# An antibody against NusB, one variant at a time

NusB is a bacterial transcription antitermination protein, here from Pseudomonadota. The site of interest is mostly helical and rich in acidic side chains. It brings together the stretch from Glu111 to Pro121, the helix carrying Glu9, Glu13 and Tyr16, the segment from Arg35 to Arg41, and a patch around Ile82 and Glu83.

The target sequence: MANRHQARESVLETLYAWSSAQQDSGMIPELLASRLQHEERADQDESYLREAVYGITDHTDALDELIKTAVRGRSLRSVAQIEINVIRLAVWEMQNRLEIPYRVIINEALELTRDYAGEPPRGFINGVLDNLAKQLRPAEMKDKK

The starting antibody Fv: VH: QVQLQESGPGLVKPSETLSLTCTVSGFSIDNYPLHWVRQAPGKGLEWLGVISLNGNTDYNTPFTSRLTISVDTSKNQFSLKLSSVTAADTAVYYCARGKVRFPDHWGQGTLVTVSS VL: EIVLTQSPDFQSVTPKEKVTITCRASQSDSNYPHWYQQKPDQSPKLLIKHASTLQSGIPSRFSGSGSGTDFTLTINSLEAEDAATYYCQQGNSSGWTFGQGTKLEIK

Modelled complex:
């Protein structure tokens, strides 16, 4: 069975490395190859990994415009690069993976945050993603209760 | 192949600063939280601290005034400085990588003895 | 700070037997403990993460369970190579905590 959580980790690591390389998309094939060859992630969902990395990096400006509507009163430049990339991945999933419930998307984003950035930013990311779920998954949100 | 290797002086005098370097291969330190853990001879494991990808450091409470963890990305290395050491700081020191909450790969360890 | 107390401190065991090691947290936390194996003169090795998830490359005879404050590592058919000290570990907002260790020796 393909491991989606491991694929999310690989996506996040690729996006972070890409951000650290000043968003040089020419680096993406090499960064992806490194994560596809990860010895401890042999069972990861490779189709998901490729689709998410290119889907996010090709459409980052559009994703960031959505994120700005939920961050209110903060510049995205004030958000740590690892945190913004967790949010980008979650938003991309909300838009492009309708089979994944929004609660699962948020939970996975919070676990990635805990694993890569620690506890302090989790409240911020939860608030941003809950706000964006209202815009991107309205039918699902009315069943929240 | 993921590898981490500690290096530094094996003997440090009391009141001086213990300084260790961890050199890694098989991964970029930019992608992982980085940890230091120690083990006094015949004793259990004691966590010292972690540096996360957002640059935040979190040090175990007894060490907050004495411990510094730093990263040199260009050398694929990170380091530990522990100031004002005493004999109680004698231990095997391990570097590790992993998630903020748990390491998944450890170095081989290096013994540091604090003695006059 | 959460204190992790392991039991037993030491156990002499026979190959092929089932071995159970417990870890009790002084208070409940949603960050479930992880389990490490440390063989003599070696560094620790991750076995189980988040109480029950087996790390890649670890034999299936190892398993973990538990919730709340009580957690268990089980070795279902002990092998001679499993002689080691086992530690539980939990990370939270006040840092990491390790249990004191459980040493297993082969009879």

HC and LC mark the antibody's heavy and light chains, each numbered sequentially, and residues without either label belong to NusB. All structures and effects on binding described here are computed, not measured in an experiment. Each variant is built on the best design so far, the incumbent, and compared with it.

## The heavy-chain loops around Tyr116 and Ala117

HC K99W sends computed binding far down. In the starting design, HC Lys99 of CDR-H3 forms a salt bridge with Glu9, hydrogen-bonds to Tyr116 and rests against Asp115 and Tyr116, though it also lies near the positive Arg41. With tryptophan, the antibody has no reliable placement on the target. A bulky, neutral ring cannot supply the salt bridge, which may be part of the reason.

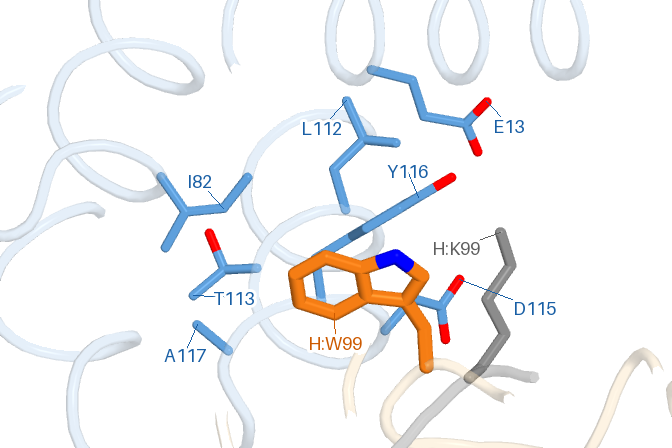
HC K99W laid onto the incumbent's pose near Glu13, Asp115 and Tyr116, with the old side chain gray, the new one orange and target residues blue. Only one of the repeated predictions is pictured each time, with dashes for its possible hydrogen bonds; the discussion ignores those that don't recur across predictions.

With HC S52I, the modelled interface deteriorates sharply. HC Ser52 in CDR-H2 sits against Ala117, whereas the isoleucine variant is too uncertain for its contacts to be read. A larger, branched side chain plausibly lacks room where the loop comes so close to NusB.

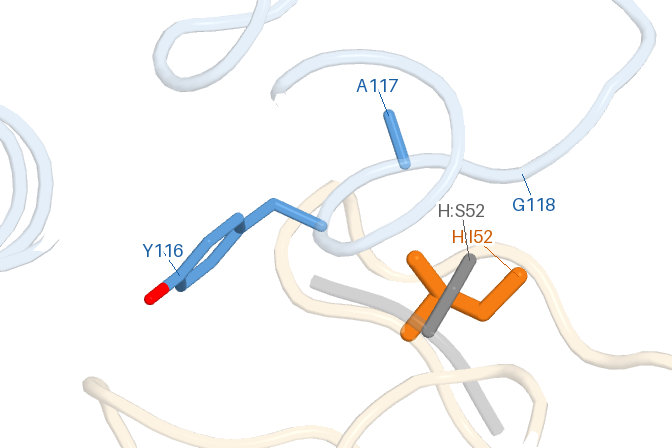
HC S52I beside Tyr116, Ala117 and Gly118.

A variant combining HC Y32T, HC L53F and LC S30G is predicted to bind far more weakly. HC Tyr32 in CDR-H1 only grazes Glu13, Arg35 and His38, and LC Ser30 in CDR-L1 just reaches Arg114. HC Leu53 in CDR-H2 is much more involved, nestling among Tyr16, Ile82 and Tyr116 while its backbone hydrogen-bonds to Tyr16 and to the backbone of Tyr116. Phenylalanine could crowd that spot, but the variant has no dependable structure and the changes cannot be judged separately.

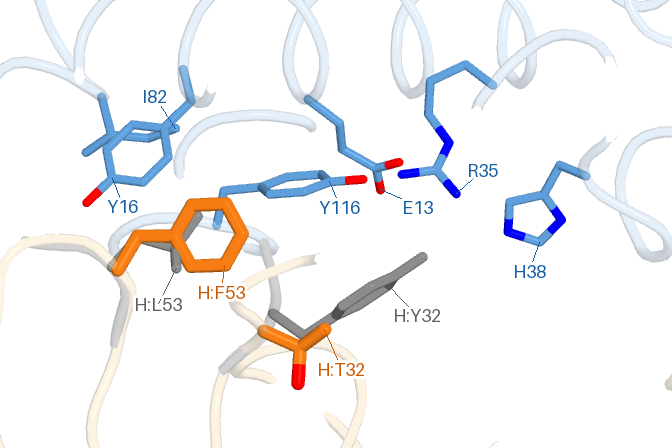
HC L53F and HC Y32T with Tyr16, Arg35, His38, Ile82 and Tyr116.

Computed binding goes down steeply with HC K99S, and the antibody's position becomes uncertain. Serine is polar, but it is uncharged and probably too short to reproduce the lysine's bonds to Glu9 and Tyr116. Excess bulk therefore cannot be the whole explanation at this position.

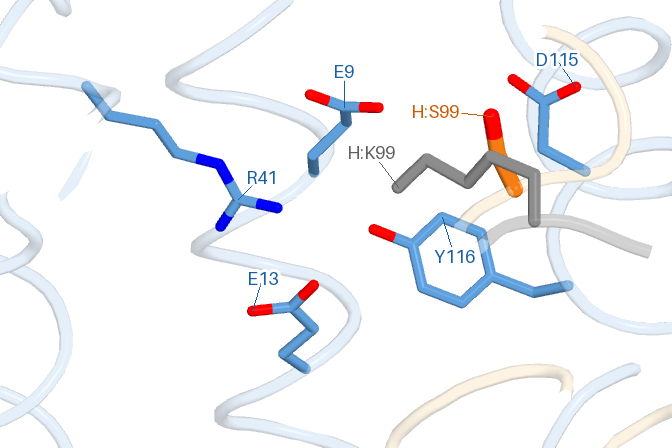
HC K99S among Glu9, Arg41, Asp115 and Tyr116.

Under HC K99G, the modelled interface again deteriorates badly, leaving no trustworthy arrangement. Glycine removes the side chain that reached Glu9 and lay along Asp115 and Tyr116. Taken together, tryptophan, serine and glycine suggest that lysine's length and charge are worth more than any repulsion from Arg41 costs.

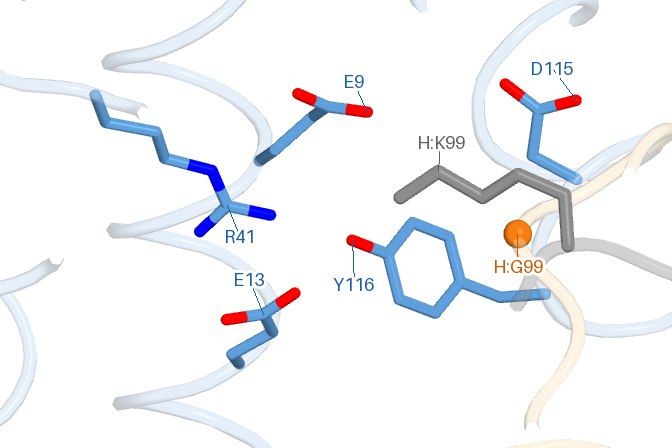
HC K99G overlaid on the incumbent's pose, with Glu9, Arg41, Asp115 and Tyr116.

Pairing HC P33K with HC N54Y gives a variant predicted to bind much more weakly. HC Pro33 in CDR-H1 leans on Tyr116, and HC Asn54 in CDR-H2 hydrogen-bonds to Glu83 while touching Ala117. Both replacements are larger, and losing proline may also loosen CDR-H1. Either could be responsible, since the model settles on no clear complex.

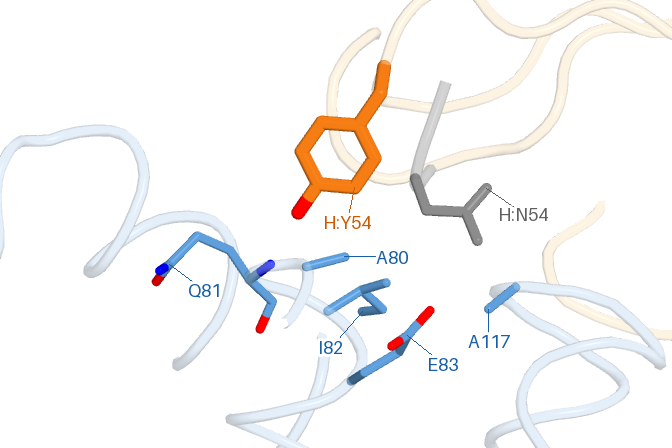
HC N54Y placed on the incumbent's pose near Ile82, Glu83 and Ala117.

## CDR-H1 and the Glu13 helix

With HC N31L, computed binding goes up. HC Asn31 in CDR-H1 only skims Glu13, Tyr16, Ala17, Arg35 and Tyr116, while leucine settles against Glu13. Next door, HC Tyr32 gains a hydrogen bond to Arg35, and HC Pro33 loses its contact with Tyr116. Glutamate has a nonpolar stem beneath its charged tip, and leucine may cover that part of the helix better than asparagine does. This variant becomes the incumbent.

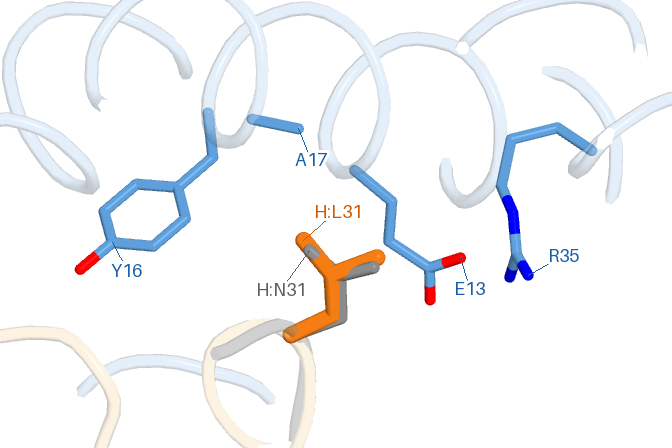
HC N31L facing Glu13, Tyr16, Ala17 and Arg35.

## Along the stretch from Glu111 to Gly118

Together, HC S52I, HC L53W and HC R101D make the modelled interface deteriorate severely. In the incumbent, HC Arg101 of CDR-H3 forms salt bridges with Glu111 and Asp115 while lying against Arg114. Aspartate would present a negative charge to those acids, and tryptophan may overfill the space HC Leu53 occupies among Tyr16, Ile82 and Tyr116. Neither idea can be checked, because no reliable structure emerges and HC S52I, next to Ala117, was already very costly alone.

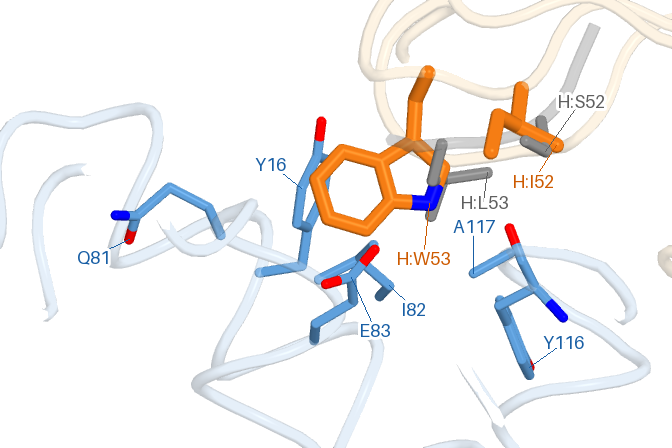
HC L53W and HC S52I superimposed on the incumbent's pose, with Tyr16, Ile82, Tyr116 and Ala117.

The variant carrying HC V100I and LC S56N is predicted to bind far more weakly. HC Val100 in CDR-H3 makes a backbone-to-backbone hydrogen bond with Asp115 and fits against Asp115, Tyr116 and Gly118. LC Ser56 in CDR-L2 touches Glu40. Both changes look mild, yet the antibody can no longer be placed with confidence. An extra methyl group might disturb the close backbone pairing, although the light-chain change could also contribute.

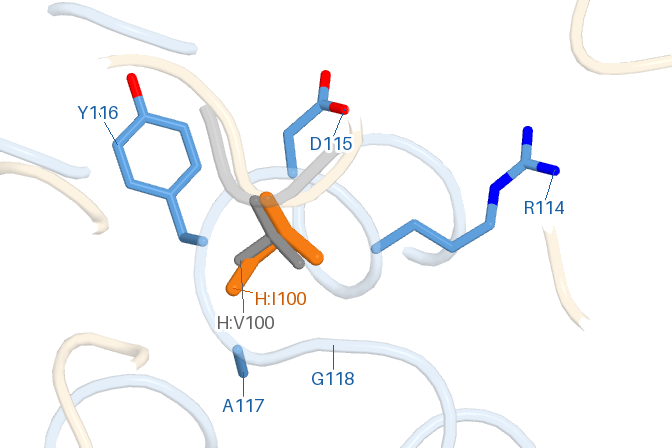
HC V100I against Asp115, Tyr116 and Gly118.

HC K99G plus HC R101S takes computed binding down a long way. The pair strips CDR-H3 of the side chains that bridge to Glu9, Glu111 and Asp115, and the resulting complex is poorly defined. That fits an acidic surface favoring positive partners, but HC K99G causes a large loss by itself, so the arginine's share is unknown.

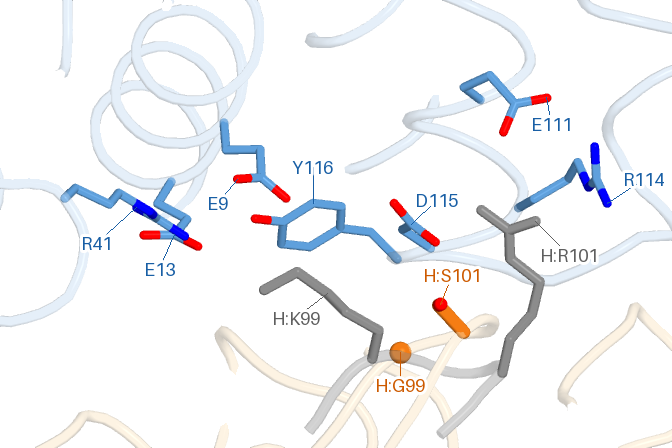
HC K99G and HC R101S laid onto the incumbent's pose near Glu9, Glu111, Arg114 and Asp115.

## CDR-H2 and the rim of the interface

The modelled interface improves with HC N54S and LC D29V. Serine keeps the asparagine's hydrogen bond to Glu83 and its contact with Ala117, but no longer touches Ile82. Nearby, HC Asn56 gains a hydrogen bond to the Ala117 backbone and a contact with Pro120. HC Leu31 shifts from Glu13 to Tyr16, and HC Tyr32 loses its hydrogen bonds to Arg35 and His38.

LC position 29, in CDR-L1, has no lasting contact with NusB as either residue. Removing a negative charge might help against an acidic site, but the contacts do not show which change matters. Both are carried forward.

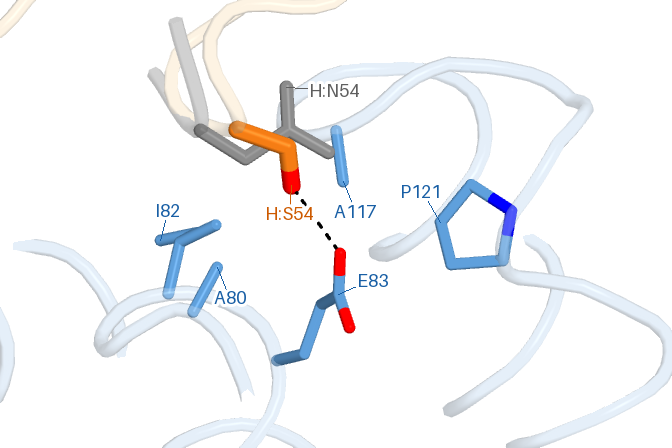
HC N54S next to Ile82, Glu83 and Ala117.

When HC L31D and HC S52F are made together, computed binding goes down heavily. In the incumbent, HC Leu31 lies on Tyr16 and Ala17, while HC Ser52 touches Ala117 and hydrogen-bonds to its backbone. Aspartate would bring negative charge close to Glu13, and phenylalanine would swap a small hydroxyl for a large ring. With no credible placement for the variant, both remain possible causes.

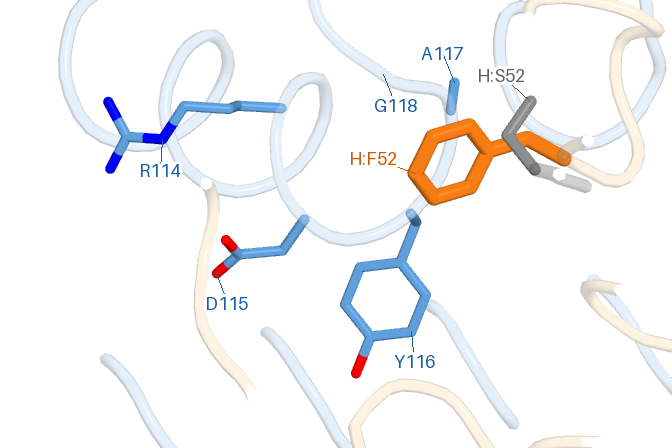
HC S52F beside the target stretch from Arg114 to Gly118.

A variant with HC S54N, LC S30N and LC G95P is predicted to bind more tightly. The restored HC Asn54 keeps the bond to Glu83 and adds one to the Ala117 backbone, while HC Asn56 lets go of Ala117 and Pro120. Hydrogen bonds appear from HC Tyr32 to Arg35, from HC His105 to Glu40 and from the LC Asn92 backbone to Arg114, although LC Lys49 loses its salt bridge with Glu40.

Neither changed light-chain position contacts NusB consistently, before or after. Proline might stiffen CDR-L3 and help position LC Asn92, but no variant isolates that effect. All three changes pass into the incumbent.

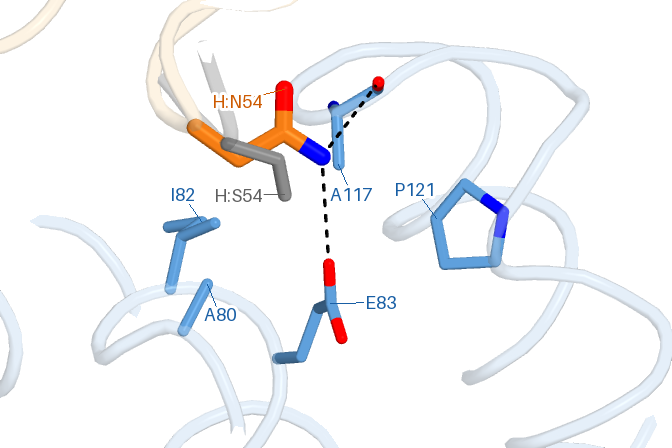
HC S54N with Ile82, Glu83, Ala117 and Pro121.

With HC L53I, the modelled interface deteriorates. Isoleucine still sits among Tyr16, Ile82 and Tyr116 and keeps the backbone pairing with Tyr116, but the backbone hydrogen bond to Tyr16 disappears. HC Tyr32 also loses its bond to Arg35, and HC Asn54 its bond to the Ala117 backbone, while HC Pro33 regains contact with Tyr116. Branching closer to the main chain may nudge the loop out of its preferred hydrogen-bonding geometry, and the incumbent keeps leucine.

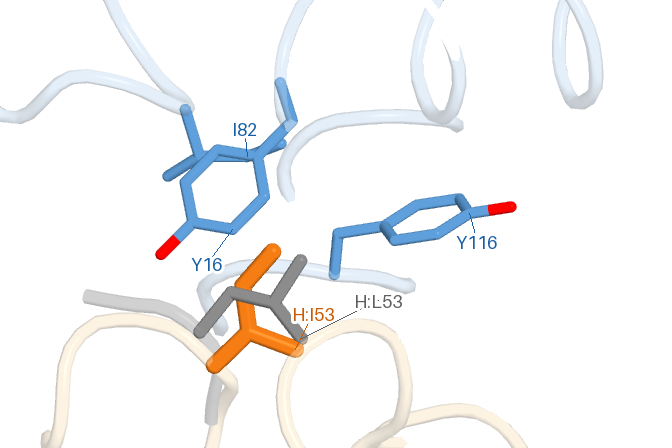
HC L53I among Tyr16, Ile82 and Tyr116.

## The whole interface

The best design differs from the start by HC N31L, LC D29V, LC S30N and LC G95P, with HC position 54 back at asparagine. It is predicted to bind far more tightly than the starting antibody, and its interface is modelled with confidence.

Its sequence: VH: QVQLQESGPGLVKPSETLSLTCTVSGFSIDLYPLHWVRQAPGKGLEWLGVISLNGNTDYNTPFTSRLTISVDTSKNQFSLKLSSVTAADTAVYYCARGKVRFPDHWGQGTLVTVSS VL: EIVLTQSPDFQSVTPKEKVTITCRASQSVNNYPHWYQQKPDQSPKLLIKHASTLQSGIPSRFSGSGSGTDFTLTINSLEAEDAATYYCQQGNSSPWTFGQGTKLEIK

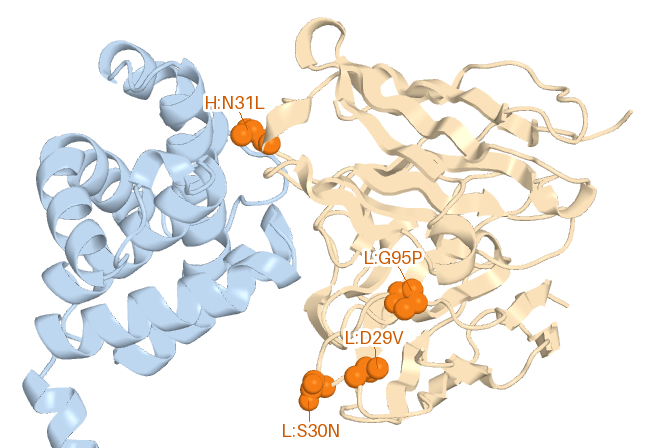
The final complex, with NusB pale blue, the antibody pale orange and the side chains that differ from the start as orange spheres.

The predictions favor long, positive side chains in CDR-H3 facing NusB's acids. The evidence is clearest for HC Lys99 at Glu9. In the final model, HC Arg101 also pairs with Glu111 and Asp115, and HC Arg97 with Glu40, while a compact HC Val100 lies backbone to backbone with Asp115.

In CDR-H2, they favor a small HC Ser52 against Ala117, HC Leu53 among Tyr16, Ile82 and Tyr116, and a modest hydrogen-bond donor, asparagine or serine, at HC position 54 for Glu83. In CDR-H1, nonpolar HC Leu31 suits the surface of Glu13 and Tyr16. The light chain adds contacts to Glu40, Glu111 and Arg114, but its retained changes are supported only in combination.

The changes to avoid, by these predictions, are replacing HC Lys99 with a neutral residue, enlarging HC Ser52 and swapping HC Leu53 for isoleucine. Aromatic rings at HC positions 52 to 54, aspartate at HC 31 or 101, and isoleucine at HC 100 also deserve caution, though each was tried only alongside other changes.